# Fitting a two-helix minibinder to Entamoeba calmodulin

A phenylalanine on a loop marks this site on a putative calmodulin from Entamoeba. It lies beside a groove lined with methionines and further phenylalanines and bordered by charged residues. The binder is a 70-residue protein with two helices.

Target sequence: MSSLTEEQKKKFKATFKHYDKDKDGQITFEELGQILRGMGRNTTDVEIYQMQQIHGSDKLDEATYLALLAQKLQEPDSVEEIQKAFDTFFGPGKTTITVDEFKAMMMEFGERVSEDEADELVKDIGLNKEGCIDIKRFIDHVFESK

Starting binder: SKERIKQFLIEEMESLQEDMKSAIEEIRALRASGDSSSDTMKEIIRLRIRLLVLYVRYMDALKEYEKLSQ

A model of the two together, with the target as the first chain:
């Protein structure tokens, strides 16, 4: 079942045409991997290989390509993607952040959250024994694991 | 082939920038509504976390683009 909007289909069809060098209506699974990684999806070579094995061919046509993208885009932003973003912003391997680090994230870019608003959220999340915010608890609080 | 991949990355970076702009506009709409409820504040925070995810995706695309431009 497809969940792609017409705007998404138009964009993805244009991308397919960019990669279809031979104009034979097909692209390789290697090219699919490049497309997914360019969309910021952390898709491994193992996952691409597995898709290829299930499909049974080196190449895929536009209809199959759109179906695979629709499937991958139905997946919500995963906890892993959110953790990767936090690793990029705060440094790898962190399970906690300080209140100052949290406020910097909430106030640094885009439409800033006020310090008063950030303080209210910290109060709702709660601090661990070291006086820091637990990242998993923060994510669970905000996203309600659903 | 290299130039086609670079064009794909440019278009993806532009799409990510549009998505970030839309998230910012949604935050502004929520703040302009005057609703200070806990649910509204949580939605704003979700949108800011989405901005962070979009930013990281944008930086990944830019890094791939710069590699191909060397």
């Amino acid at each position: 079942m497809s969940s792609l909007t017409e705007e998404q289909k138009k964009k993805f069809k244009a991308t397919f045409k960019h990669y279809d060098k031979d104009k034979d209506g097909q692209i390789t699974f290697e090219e699919l991997g490049q497309i997914l990684r360019g969309m910021g999806r952390n898709t491994t070579d193992v996952e691409i290989y597995q898709m290829q094995q299930i499909h049974g061919s080196d190449k895929l046509d536009e209809a199959t390509y759109l179906a695979l993208l629709a499937q991958k885009l139905q997946e919500p932003d995963s906890v892993e993607e959110i953790q990767k973003a936090f690793d990029t912003f705060f440094g790898p391997g962190k399970t906690t952040i300080t209140v100052d680090e949290f406020k910097a994230m909430m106030m640094e870019f885009g439409e800033r959250v006020s310090e008063d608003e950030a303080d209210e959220l910290v109060k709702d999340i709660g601090l661990n024994k070291e006086g820091c915010i637990d990242i998993k608890r923060f994510i669970d609080h905000v996203f309600e694991s659903k | 082939s290299k130039e086609r991949i670079k064009q794909f990355l440019i278009e993806e970076m532009e799409s990510l920038q549009e998505d970030m702009k839309s998230a910012i506009e949604e935050i502004r709409a929520l703040r302009a509504s005057g609703d200070s409820s806990s649910d509204t504040m949580k939605e704003i925070i979700r949108l800011r976390i989405r901005l962070l995810v979009l930013y990281v995706r944008y930086m990944d695309a830019l890094k791939e683009y710069e590699k191909l431009s060397q």

The loop residue is the target's Phe109. Binder helix 2 runs past it along the groove, while helix 1 meets the target around Gly38 and Glu111. Nothing here was made or assayed, so all structures and binding effects are predictions. Each variant is built on, and compared with, the best design so far, called the current lead.

## The groove and its borders

The first replacement is L52M, where the binder's leucine rests against the target's Ala85, Phe86, Phe89 and Phe109. With this change, predicted affinity climbs, and the variant becomes the current lead. Methionine keeps those neighbors and also reaches the target's Met105, probably because its longer, flexible chain follows the pocket more closely.

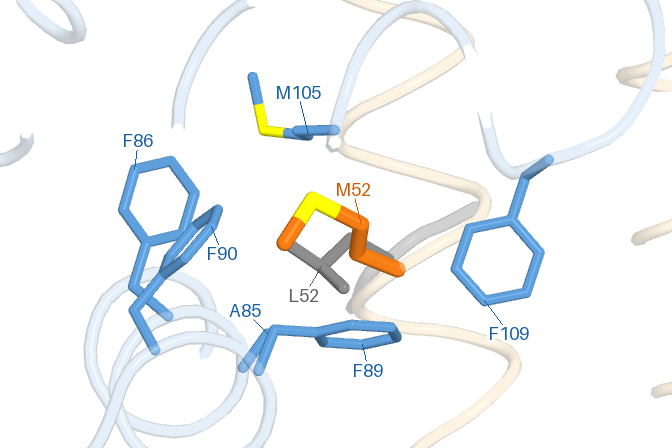
L52M among the target's Phe86, Phe89, Met105 and Phe109, with the old side chain gray, the new one orange and target residues blue. Each close-up shows one of several predicted models, with close polar atoms joined by dashes; the text follows the consensus of the predictions, so the two can differ.

Next come S38K and R48K. The binder's Ser38 only grazes the target's Asp124, while its Arg48 hydrogen-bonds to the target backbone at Met106, Phe109 and Glu111. The pair seems to help modelled binding, and both are carried forward. Lys38 forms a salt bridge with Asp124, and Lys48 keeps the backbone bonds while adding contact with the target's Met105 and Val113. Either could explain the gain.

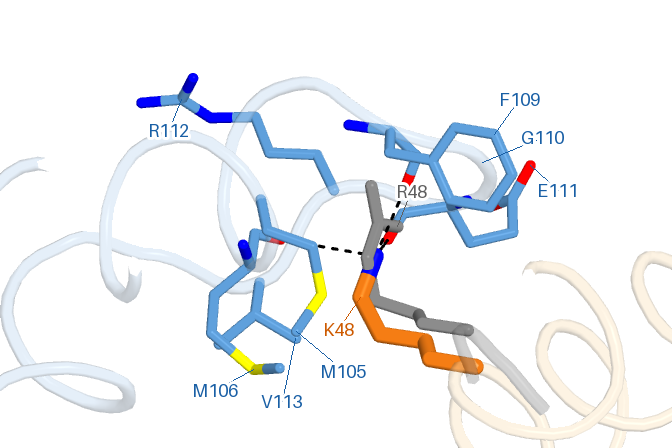
R48K beside the target's Met105, Met106 and residues Phe109 to Val113.

I44T and R46T alter the binder's Ile44, which brushes the target's Val113, and its Arg46, which lies against the target's Val142 and Phe143 and hydrogen-bonds to the Val142 backbone. Computationally, this variant compares unfavorably with the current lead. Thr44 remains peripheral, and Thr46 touches only Phe143, apparently too short to make the backbone bond.

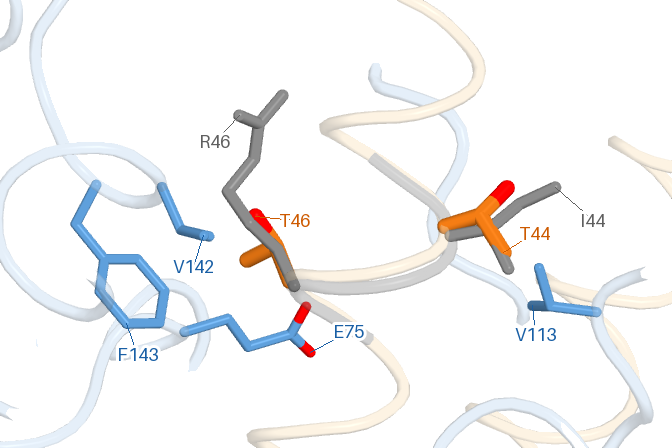
R46T and I44T near the target's Val113, Val142 and Phe143, with the old binder overlaid on the new pose.

V56L enlarges a binder valine seated against the target's Lys84, Ala85 and Thr88. With leucine in place, the binder is predicted to underperform the current lead by a wide margin. Leucine has the same neighbors, but some helix 1 contacts disappear, suggesting that extra bulk here displaces the binder.

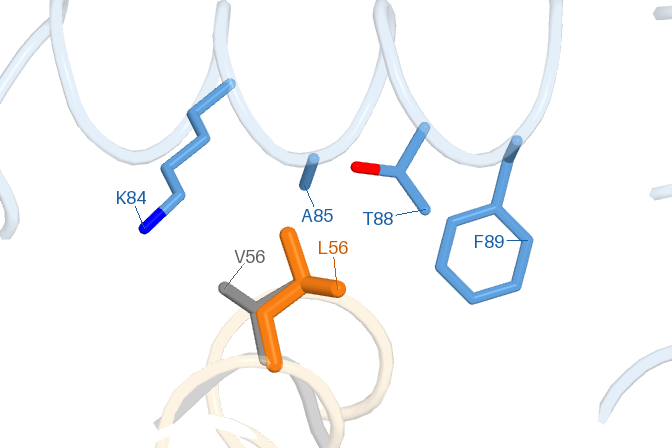
V56L by the target's Lys84, Ala85, Thr88 and Phe89, with the old binder superimposed on the new pose.

M41Y and K42A change binder residues that touch the target's Glu117 and His141, respectively. Checked by computation, the pair looks like a downgrade. Tyr41 still meets Glu117, whereas Ala42 loses His141. That loss may matter, though the tyrosine could also be responsible.

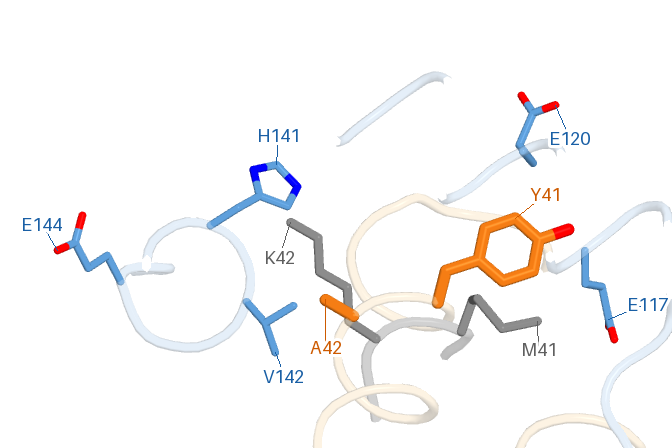
M41Y and K42A near the target's Glu117, His141 and Glu144.

M52T and R57W replace the binder's pocket methionine and an arginine that forms salt bridges with the target's Asp77 and Glu81. Where both are made, predicted affinity slips. Thr52 no longer reaches the target's Met105 or Phe109, and Trp57 lies against the target's Arg41 without either salt bridge. Both losses are plausible causes.

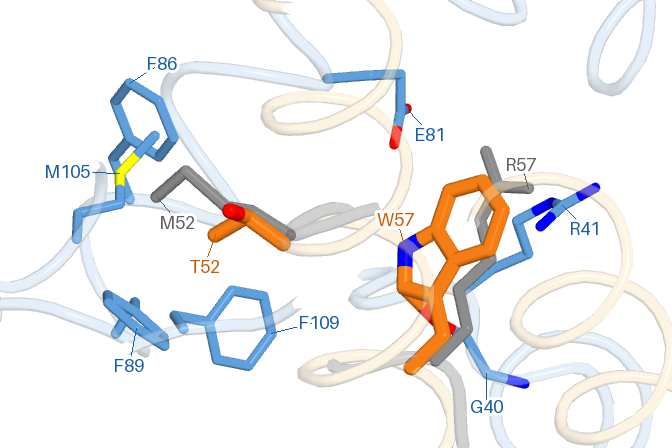
R57W and M52T with the target's Arg41, Glu81, Phe86, Phe89, Met105 and Phe109.

I45F changes a binder isoleucine nestled among the target's Met106, Leu121, Phe138 and Val142. The replacement seems not to matter for modelled binding and is not kept. The ring trades the target's Phe138 for Val113, so this hydrophobic patch apparently accepts more than one shape.

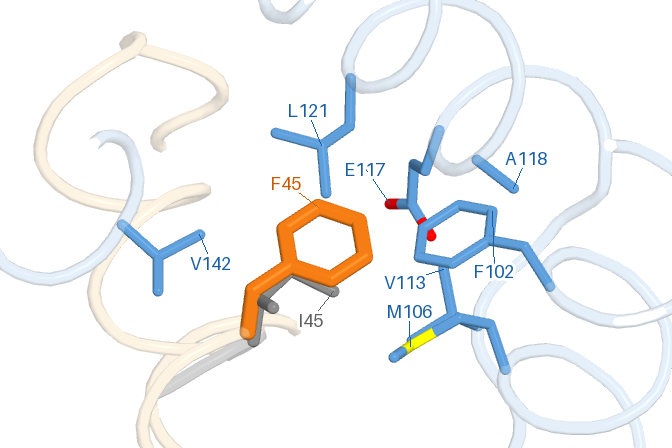
I45F among the target's Met106, Val113, Leu121 and Val142.

K38H and R50Y replace the binder's salt-bridge partners for the target's Asp124 and Asp77, respectively. In the calculations, the variant binds less well than the current lead. His38 retains a hydrogen bond to Asp124, and Tyr50 finds no lasting contact. Giving up positive charge beside these acids is a likely cost, though the two effects cannot be separated.

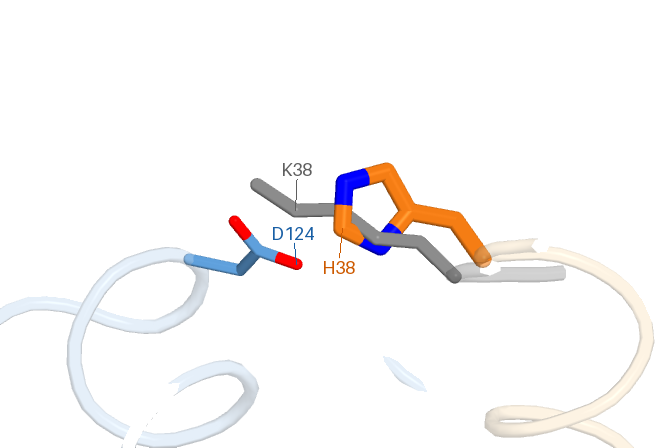
K38H beside the target's Asp124, with the old binder laid over the new pose.

R46M revisits the arginine bonded to the target's Val142 backbone, and the accompanying L51I alters a binder leucine touching the target's Phe109. With both in place, the modelled binder appears weaker than the current lead. The nonpolar contacts survive at each position, but methionine cannot donate the hydrogen bond, which may account for the decline.

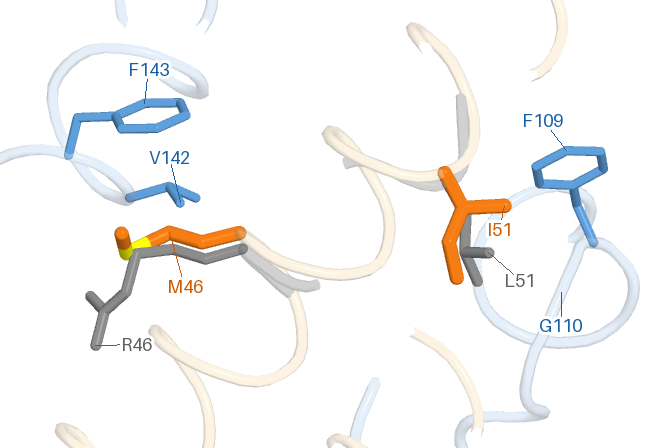
R46M and L51I near the target's Phe109, Val142 and Phe143.

I49E and R57E put acids in place of the binder's Ile49, enclosed by the target's Ile82, Phe86, Phe138 and Phe143, and its Arg57, paired with the target's Asp77 and Glu81. On computation this looks like a severe downgrade, and no reliable bound arrangement emerges. Burying a charge among nonpolar residues and setting an acid against acids could each be to blame.

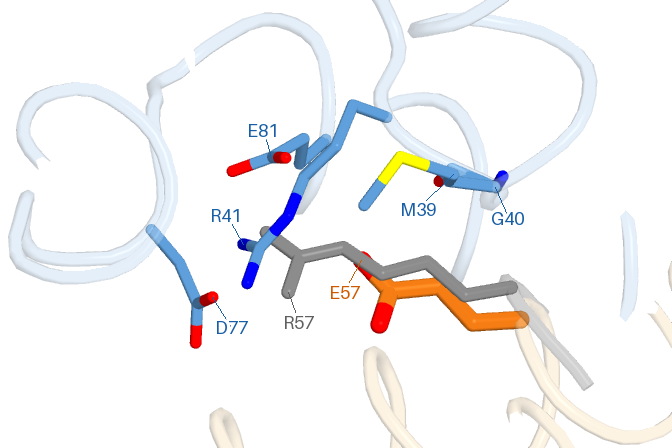
R57E with the target's Arg41, Asp77 and Glu81.

## Helix 1 and the Phe109 loop

I5R and E26K act on binder helix 1, where Ile5 touches the target's His18 and Glu26 has no regular partner. Where these are made, predicted affinity climbs, and the variant becomes the current lead. Neither new side chain holds a steady contact, so the interface offers no clear explanation. Added positive charge might suit the target's many acidic residues.

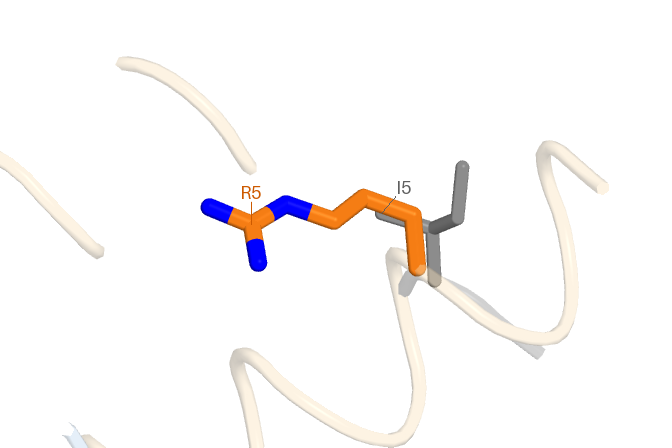
I5R, with the old binder overlaid on the new pose and no target residue near enough to draw.

A23H replaces a binder alanine that has no sustained contact with the target. It seems to hurt modelled binding greatly. Histidine makes no such contact either, leaving the result unexplained, although a larger residue might disturb the binder's own fold.

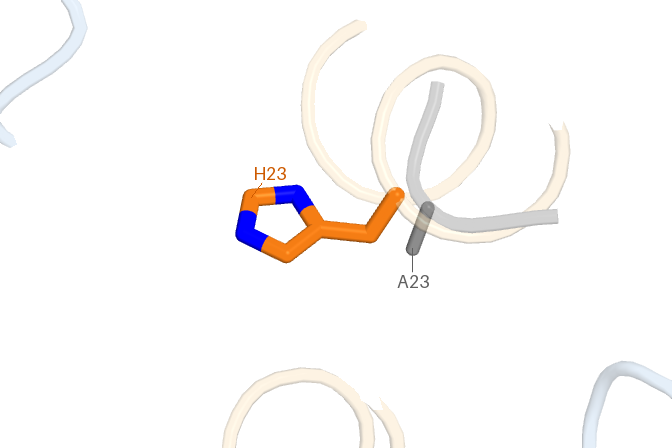
A23H, with no target residue close enough to show.

R28I, M52F and Y55W come together. The binder's Arg28 forms a salt bridge with the target's Glu111, Met52 fills the aromatic pocket, and Tyr55 lies against the target's Phe89 and Phe109. Computationally, the variant compares very unfavorably with the current lead. The binder shifts, Ile28 scarcely reaches Glu111, and Phe52 loses the target's Phe90 and Phe109, while Trp55 keeps its partners. Crowding by the larger rings is one possible reason.

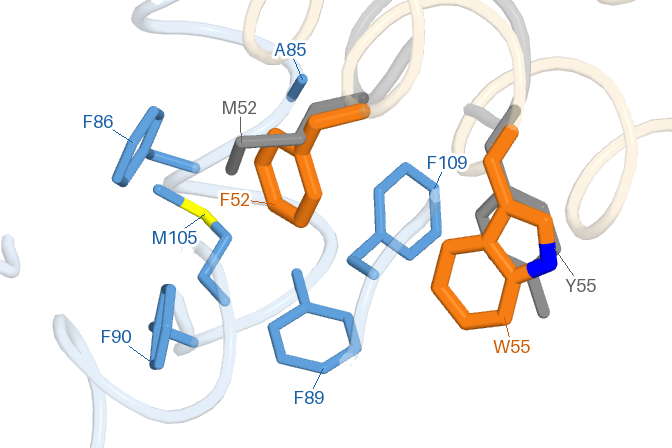
M52F and Y55W among the target's Phe86, Phe89, Phe90, Met105 and Phe109.

I24K changes a binder isoleucine that rests on the target's Glu111. With lysine in place, the binder is predicted to match the current lead, which stays unchanged. Lys24 touches Glu111 without forming a salt bridge, so its charge apparently adds little.

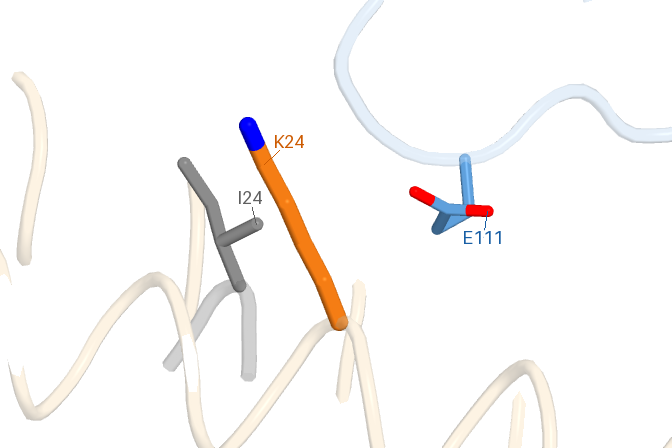
I24K next to the target's Glu111.

I24K is then combined with R28A and Y55M, changing both of those binder contacts with the target's Glu111 and the tyrosine on its Phe89 and Phe109. Checked by computation, this looks like an upgrade, and all three enter the current lead. Lys24 and Ala28 only skim the target, Met55 keeps both phenylalanines, and the binder's Arg31 now lies against Glu111. Since I24K alone is neutral, the gain probably involves the other replacements, perhaps through methionine adapting to the rings.

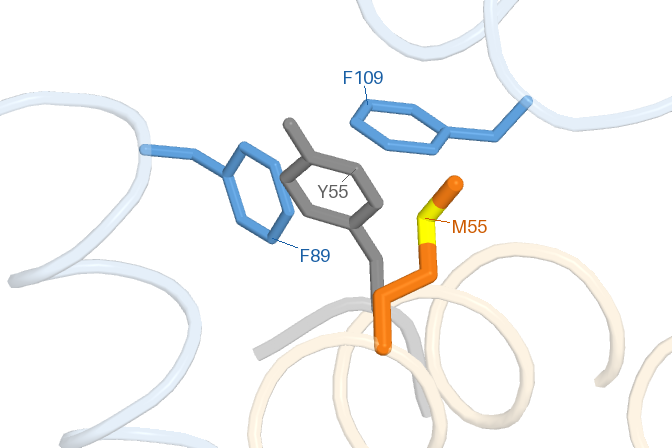
Y55M against the target's Phe89 and Phe109.

E14N and R31F alter the binder's Glu14, which has no steady partner, and its Arg31, which pairs with the target's Glu117 and hydrogen-bonds to the target backbone at Arg112. Where both are made, predicted affinity slips. Asn14 stays out of contact, and Phe31 touches the target's Glu111 and Val113 but makes neither polar link, the likelier source of the loss.

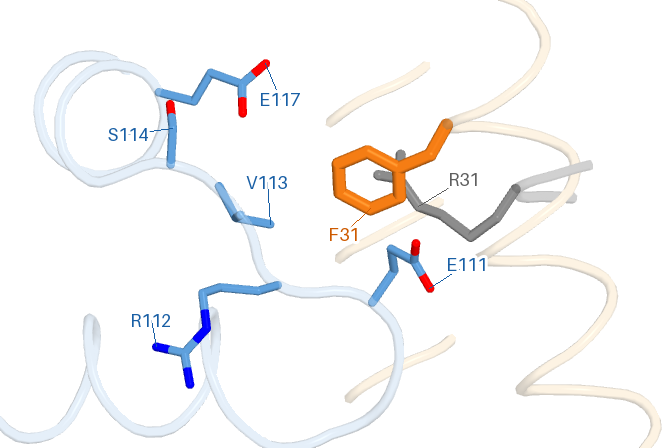
R31F near the target's Glu111, Arg112, Val113 and Glu117.

## The outer edges of the site

R46L changes only the binder arginine that meets the target's Val142 and Phe143. It seems to hurt modelled binding. Leucine touches both residues but cannot bond to the Val142 backbone. Threonine and methionine also lack that bond, and this single replacement strengthens the inference that it matters.

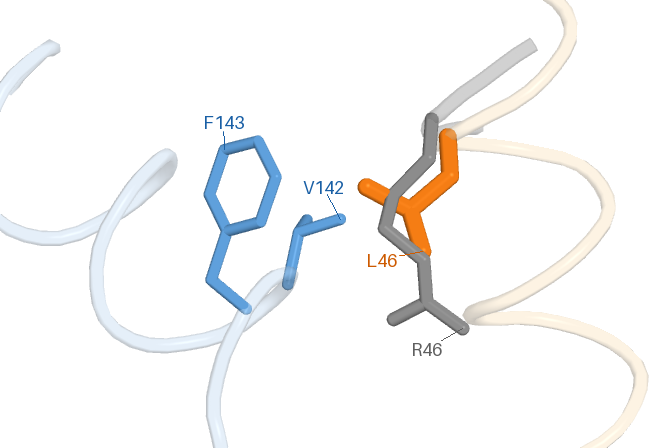
R46L beside the target's Val142 and Phe143.

F8Y, S15T and R50M change the binder's Phe8 on the target's Gly38, its Ser15 at the fringe of the target's Lys11 and Met39, and its Arg50 paired with the target's Asp77. Computationally, the variant binds comparably to the current lead and is not adopted. Tyr8 loses contact, Thr15 meets the target's Val46, and Met50 moves to the target's Arg37 and Asn42. These new contacts may offset the lost salt bridge.

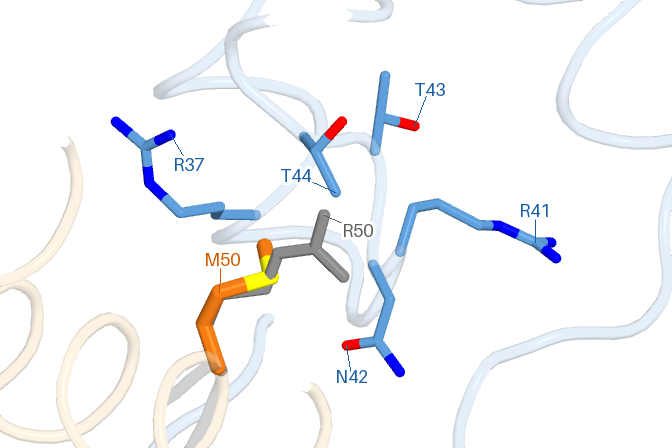
R50M near the target's Arg37, Arg41 and Asn42, with the old binder superimposed on the new pose.

## The whole interface

The best design overall carries I5R, I24K, E26K, R28A, S38K, R48K, L52M and Y55M. It is predicted to bind far better than the starting binder, and its modelled interface is well defined.

Final binder: SKERRKQFLIEEMESLQEDMKSAKEKIAALRASGDSSKDTMKEIIRLKIRLMVLMVRYMDALKEYEKLSQ

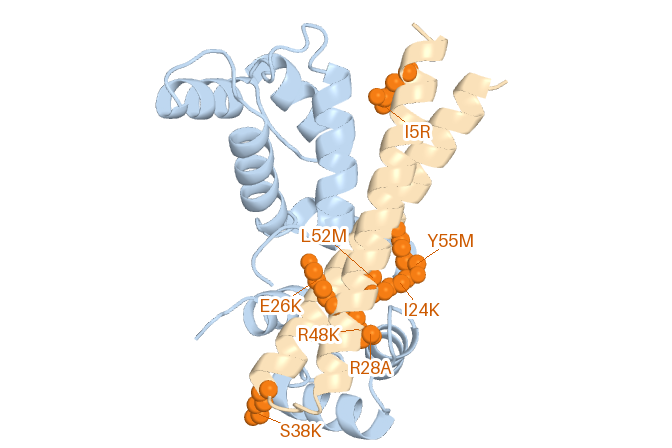
The final complex, with the target pale blue, the binder pale orange and side chains that differ from the start shown as orange spheres.

The predictions favor a hydrophobic face on binder helix 2: isoleucine or phenylalanine at 45, isoleucine at 49, flexible methionine at 52 and compact valine at 56. The best design also places Leu51 and Met55 against the target's Phe109.

Around this core, the predictions favor long, positively charged side chains. The binder's Arg46 and Lys48 donate hydrogen bonds to the target backbone, while its Arg31, Lys38 and Arg57 pair with the target's Glu117, Asp124 and Asp77/Glu81, respectively. Apart from Arg46, support for these comes from combined replacements, and the binder's salt bridges from positions 28 and 50 appear dispensable in some combinations.

The predictions argue against leucine at binder position 56, histidine at 23 and loss of the hydrogen bond from 46. Less specifically, they disfavor acids at 49 and 57 together, and larger rings at 52 and 55 in combination with R28I.